Our target is a DUF3168 domain-containing protein from Nitratireductor. The site we are looking at combines a helical surface with neighboring loops, and our binder is a nanobody. The structures here are computed rather than measured, so every effect on binding is a prediction too.

Here is the target: MLDAAFELQKAVFGALAADVALTGALGGAKLYDLAPARTAYPYVMFGPASAHDWSTDTEEGSEHFFTVNVWSNGKGRREALQLMDRIDTVLKGSSLPVAGHQLVNLRREGSEIRFDEDLIAYHGLMRFRAVIEPV

And here is the starting nanobody: QVQLQESGGGLVQAGGSLRLSCAASGSTSNIFLMGWYRQAPGKEREQVAGIVDGGISGYADSVKGRFTISRDNDTVYLQMNSLKPEDTAVYYCAAISSFIRSSDNPVDYWGQGTQVTVSS

Here is the predicted structure of the unmutated complex.
Amino acid sequence: MLDAAFELQKAVFGALAADVALTGALGGAKLYDLAPARTAYPYVMFGPASAHDWSTDTEEGSEHFFTVNVWSNGKGRREALQLMDRIDTVLKGSSLPVAGHQLVNLRREGSEIRFDEDLIAYHGLMRFRAVIEPV
Amino acid sequence: QVQLQESGGGLVQAGGSLRLSCAASGSTSNIFLMGWYRQAPGKEREQVAGIVDGGISGYADSVKGRFTISRDNDTVYLQMNSLKPEDTAVYYCAAISSFIRSSDNPVDYWGQGTQVTVSS
């Protein structure tokens, strides 16, 4: 279960980091677990993740939740929305190789965008659910 | 810690082909993603292609269908076909050593670059 969570995060990050449209819009591989202090907008950050046993009587498995967070100081929502749309396209369209495991299902379960008045930036939050089985 | 060495650049006629290679040396067991950037005179450096260990690859729209990135362990290749004068640039190999990044730099390591010149 914990090794599946690690390999899933690695696979998700890899798919996003290899996508030239996304990294071009970010100005590099600005994808973080915890963004460095004073990181320039825009950037993407992994949010909280959890993993749960999802075994059946006949198959071992785990259920994983994670978030992807877009931060943008553009003049309106457009930059954040474009980044979120690209992330969704990459993860929906990718057959993610989760090493040593089989990714049974990956689904975006929700998204929202808010303006953060303290940071004077848009925050796009995307929630994902994955089901993973050992091979 | 990681050193990147490009080769294969040169002068070629429009419509021609070149194959770039980049060999990584040093502490390479942690190299997560390798790729190619390019910088034309007077322009900003832009990503051309990237590839992770495990085979996922991506391309800039301007080169999709003409360029192919591939990776064999710590060596990455860029096969460039149907070259255009607009492809003239210094091509840089790049690497990211960890998917848990602590820097706002575009990548963790750069090569020295190799010149590609496409004449019309």

Numbering runs sequentially along each chain, without an antibody scheme. Each design is made from the running best, initially this nanobody, and compared with it.

We begin in CDR3 with F99Q. The original phenylalanine rests against the target's helical residues F6, Q9, K10 and F13. The mutation greatly weakens predicted binding. The variant has no reliable placement, probably because glutamine cannot replace the ring's broad nonpolar surface.

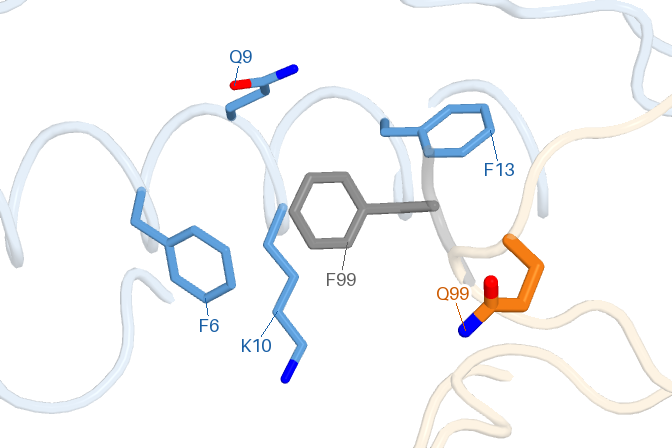
F99Q on the earlier design's pose, with the old side chain gray, the new one orange, and target F6, Q9, K10 and F13 blue. Only one of the repeated predictions is pictured each time, with dashes for its possible hydrogen bonds; the description keeps to bonds found in a majority of the models.

Next comes R101I/S103L, also in CDR3. R101 hydrogen-bonds to the backbone of target A29 and lies against target Y32, to which the binder's S103 backbone also bonds. Against the running best, the pair is predicted to make a much poorer binder. No convincing complex emerges. Losing arginine's hydrogen bond may matter, but we cannot separate the mutations.

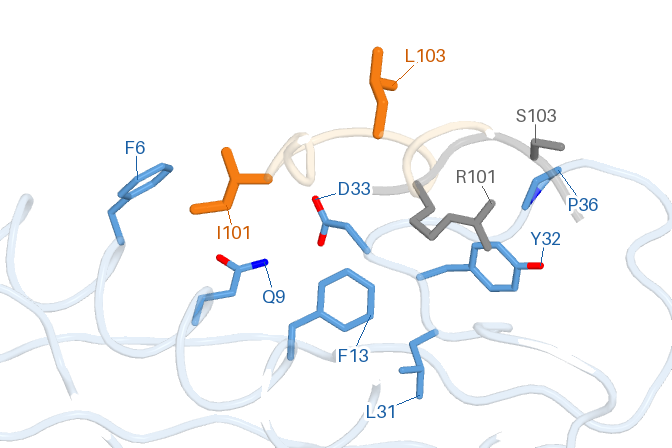
R101I/S103L on the earlier design's pose, near target L31, Y32, D33 and P36.

Now take V52T/S98G. V52 in CDR2 sits against target G14, while S98 in CDR3 makes no lasting contact. The computed effect on binding is roughly neutral, so we keep the starting nanobody. Threonine still meets target G14, and binder D53 gains a salt bridge with target K10. These contacts don't explain the lack of benefit.

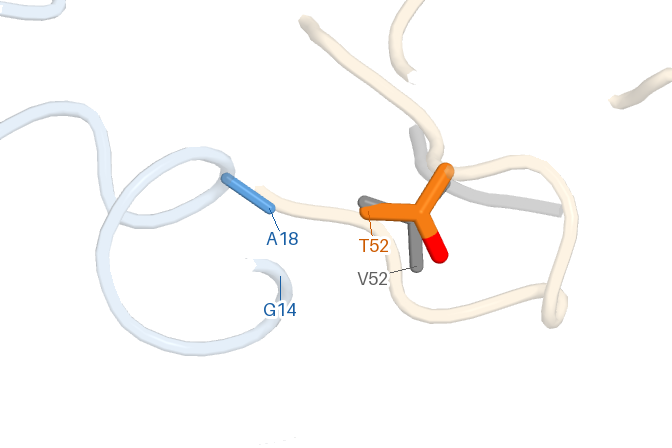
V52T beside target G14 and A18.

In S57P/F99Y/R101Y, we change a CDR2 serine that grazes target A18, the ring on the target helix, and the arginine at target A29 and Y32. Together they sharply weaken modelled binding. With no trustworthy pose, we cannot say whether the blame lies with proline's rigidity, the added hydroxyl at 99 or the missing arginine.

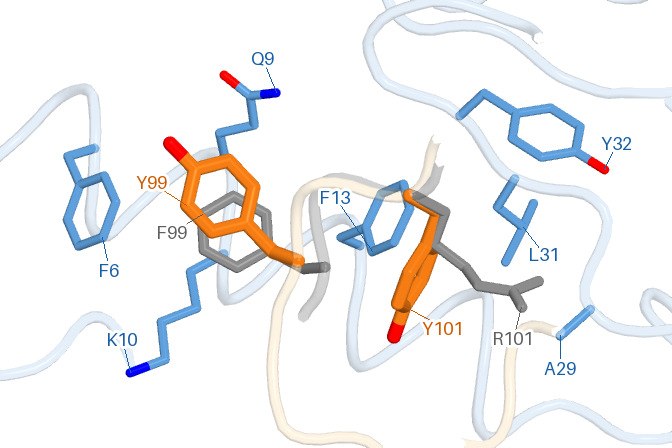
F99Y and R101Y with target F6, Q9, K10, F13, A29, L31 and Y32.

Consider V52I/I56L/R101L. In CDR2, V52 touches target G14 and I56 touches target A15 and P97, while R101 bonds to the target loop. We expect a far poorer binder than the running best. Its position on the target is uncertain. Leucine cannot make arginine's side-chain hydrogen bond, though the reshaped CDR2 could also contribute.

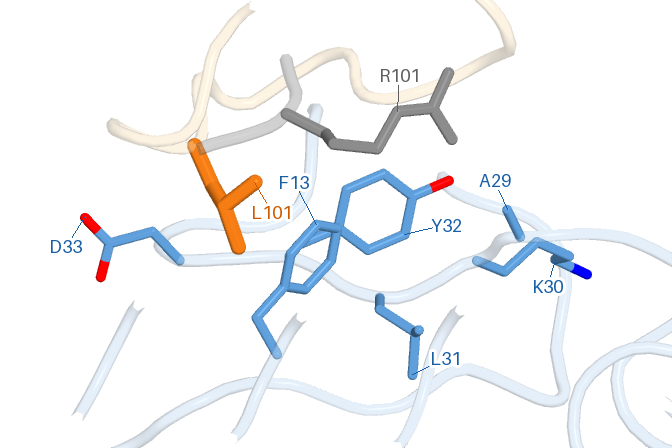
R101L with target F13 and A29 through D33.

That brings us to I56V/Y59V/I100L. I56 lies against target A15 and P97, Y59 in CDR2 skims target V20, and I100 in CDR3 skims target D33. The predicted effect is positive, and this becomes the running best.

V56 retains target P97 but gives up A15, V59 still only skims target V20, and L100 settles against target D33. Smaller or differently branched side chains may fit more comfortably, but no single mutation can claim the gain.

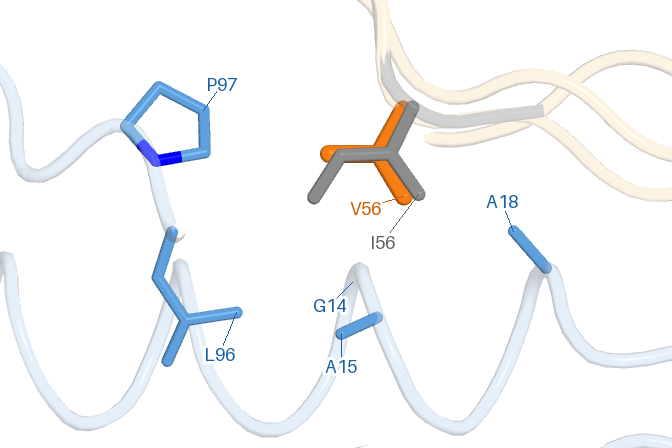
I56V among target G14, A15, A18, L96 and P97.

On that background we make L33V/G50A/R101F. L33 in CDR1 contacts target A17, G50 in CDR2 just reaches target A18 and V20, and R101 holds target A29 and Y32. The combination weakens predicted binding.

V33 hardly reaches target A17, A50 meets target A18, and F101 lies against target L31 and Y32. Binder G58 gains a backbone hydrogen bond with target A18, but binder positions 101 and 106 both lose theirs to target A29. The new contacts apparently don't repay the losses.

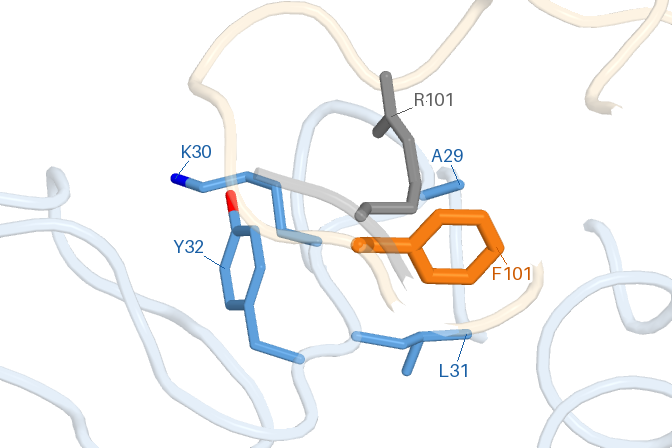
R101F beside target A29, K30, L31 and Y32.

G54L changes a CDR2 glycine that brushes target P97. It is predicted to leave a poorer binder than the running best. Leucine does pack against target P97 and A99, so the contacts don't explain this. Perhaps the loop needs a backbone shape that glycine adopts more easily.

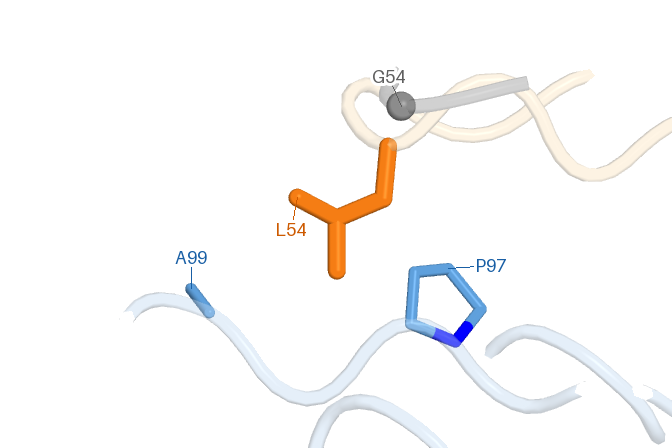
G54L with target P97 and A99.

With V52L/F99E/S103I, we replace the residues facing target G14, the patch around target F13, and target Y32, respectively. The computed effect is strongly negative, with no dependable bound arrangement. Burying a charge where the ring sat is plausibly costly, although the other mutations may share the blame.

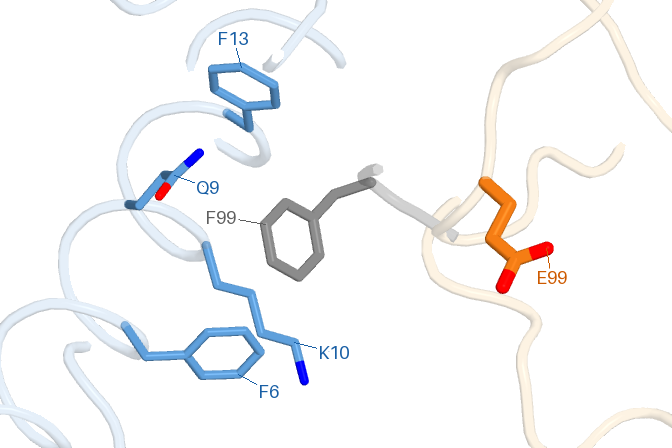
F99E on the earlier design's pose, with target F6, Q9, K10 and F13.

Now look at L33Y/G58T/F99Y. L33 contacts target A17, G58 in CDR2 lightly touches target A18 and V20, and F99 covers its helical patch. These mutations greatly weaken predicted binding and leave the pose unresolved. All three add bulk, so crowding is possible. Tyrosine at 99 again appears only in company, so its own effect is unknown.

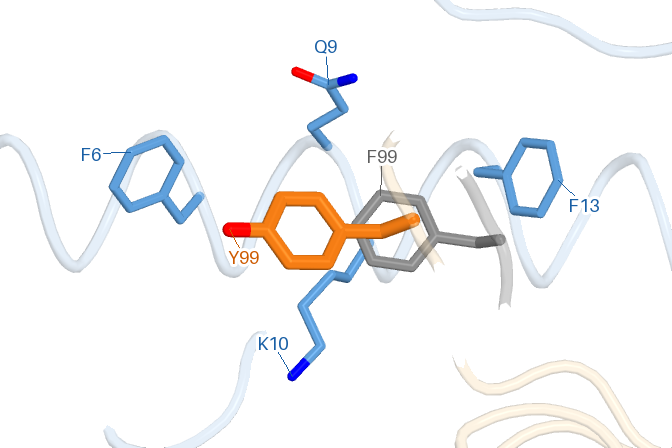
F99Y facing target F6, Q9, K10 and F13.

F99W changes only that ring against target F6, Q9, K10 and F13. The prediction is a poorer binder than the running best. Tryptophan keeps those partners, while binder L33 picks up target A18 and binder R101 picks up target F13. The loss is milder than with glutamine, suggesting that an aromatic ring suits the patch but phenylalanine has the better shape.

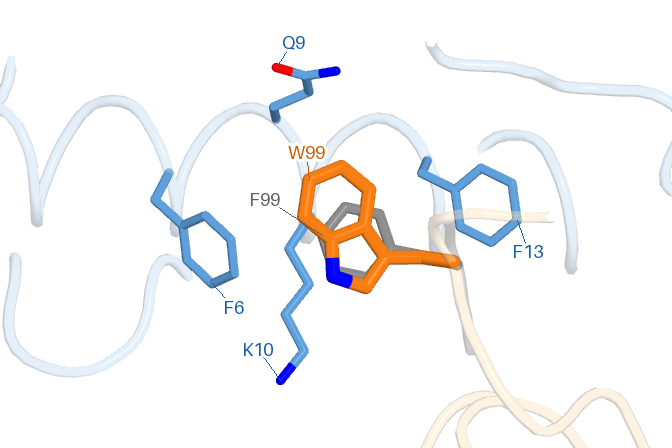
F99W against target F6, Q9, K10 and F13.

We move to CDR1 for F32H, where phenylalanine leans on target K10, F13 and G14. The modelled effect on binding is strongly negative. The variant cannot be placed with confidence, and histidine is likely too polar or too small to cover this stretch of helix.

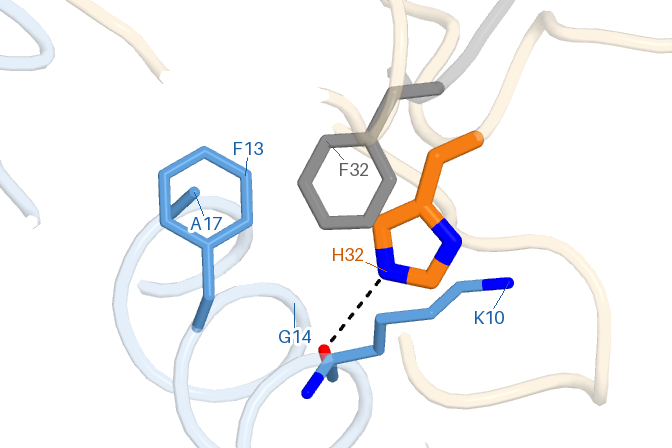
F32H with target K10, F13, G14 and A17.

Back in CDR3, we have D104V/P106A. In the running best, D104 rests on target T39, and P106 shares a backbone hydrogen bond with target A29. The pair weakens predicted binding. V104 reaches target P36 as well as T39, but A106 loses the bond and merely grazes target G27, G28 and A29. Proline may hold the backbone in position for that bond.

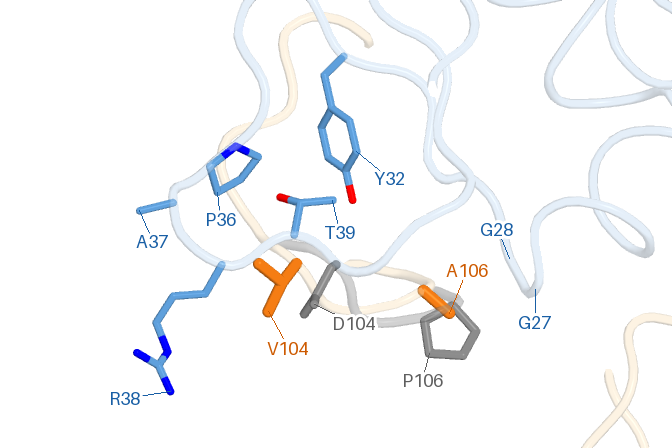
D104V/P106A near target G27, G28, Y32, P36 and T39.

P106D changes that same proline, the partner of target A29, on its own. We expect a much poorer binder than the running best. Aspartate only skirts target G27 through K30. Its backbone bond is gone, as are the bonds from binder R101 to target A29 and binder S103 to target Y32, although R101 gains a backbone bond with target D33. This suggests that proline organizes the surrounding loop.

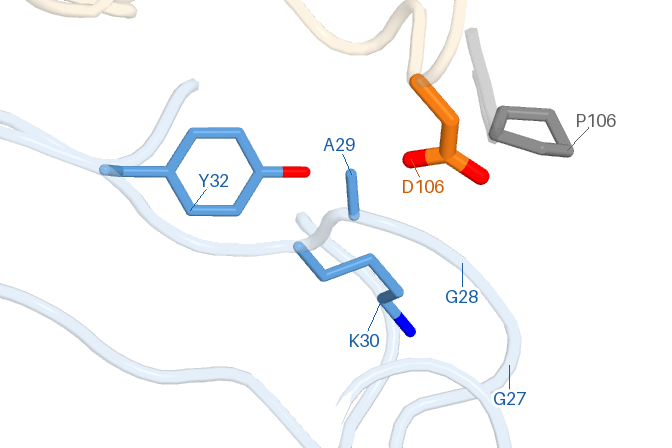
P106D beside target G27 through K30 and Y32.

D104A/N105D alters the aspartate on target T39 and its CDR3 neighbor, which has no stable target contact. The predicted effect is positive, and we carry both mutations forward.

A104 keeps target T39, and D105 brushes target Y32. Elsewhere, binder G58 gains a backbone hydrogen bond with target A18, and binder I96 meets target A29. The nanobody may be seated better overall, though we can't credit either mutation alone.

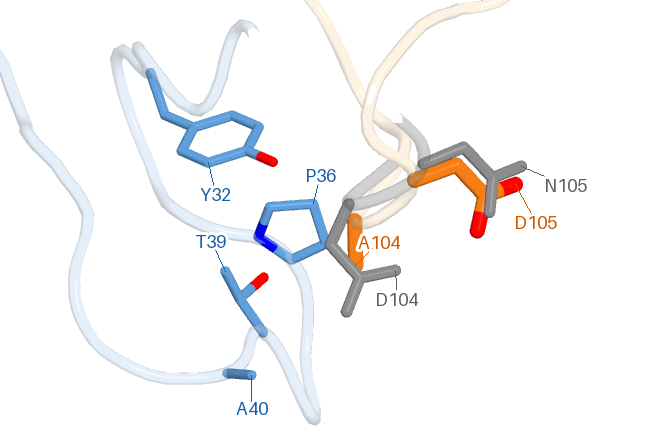
D104A/N105D with target Y32, P36, T39 and A40.

Next is L100F, at a leucine that now only lightly touches target F6, Q9 and D33. It sharply weakens computed binding. Phenylalanine packs against target D33, and binder R101 gains contact with target F13, so the contacts offer no clear explanation. A large ring might crowd the site or shield the aspartate from water.

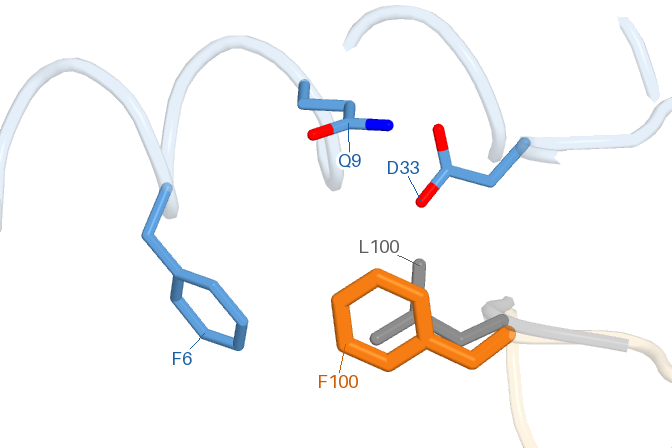
L100F near target F6, Q9 and D33.

We return to V52T, this time alone, replacing the valine against target G14. It is predicted to make a better binder than the running best, and we keep it. Threonine preserves that contact, and binder D53 again forms a salt bridge with target K10.

Threonine is shaped like valine but carries a hydroxyl, which may help orient its neighbor. The earlier neutral result could reflect either the accompanying S98G or the different background.

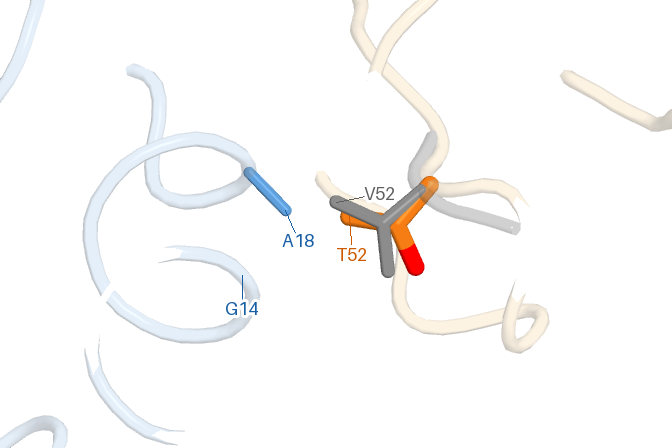
V52T with target G14 and A18.

Our best design overall therefore carries V52T/I56V/Y59V/I100L/D104A/N105D. It is predicted to bind far better than the start, and its interface is modelled with confidence.

Here is its sequence: QVQLQESGGGLVQAGGSLRLSCAASGSTSNIFLMGWYRQAPGKEREQVAGITDGGVSGVADSVKGRFTISRDNDTVYLQMNSLKPEDTAVYYCAAISSFLRSSADPVDYWGQGTQVTVSS

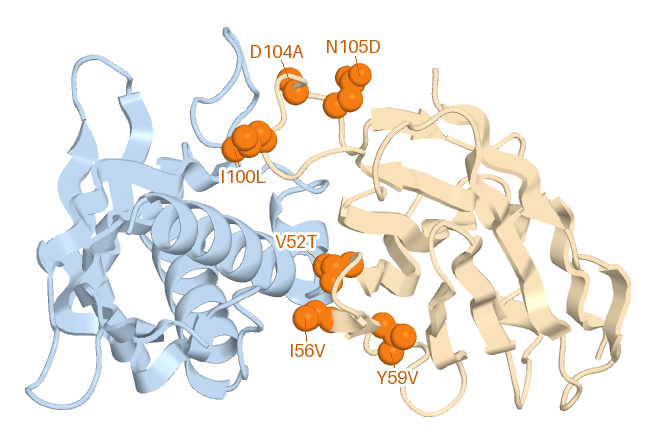
The whole final complex, with the target pale blue, the binder pale orange, and side chains that differ from the start as orange spheres.

So what does this target want from a binder? On the helix around target K10 and F13, the predictions favor phenylalanine at binder positions 32 and 99. At target A29 and Y32, they favor hydrogen bonds from binder R101 and the backbones of S103 and P106. The case for proline is direct, whereas R101 and S103 change only alongside other residues.

Around that core, they favor a small polar threonine at binder 52, with D53 paired to target K10, and glycine at binder 54. The binder's V56, V59 and L100 are supported as one group, and A104 and D105 as another. Binder L33 stays on target A17, and framework Q47, never varied, contacts target V20 and T23.

The predictions argue against polar replacements for either phenylalanine, against replacing P106, and against extra bulk at binder 54, 99 or 100. At those three positions, larger side chains add contacts and still lower the predicted binding.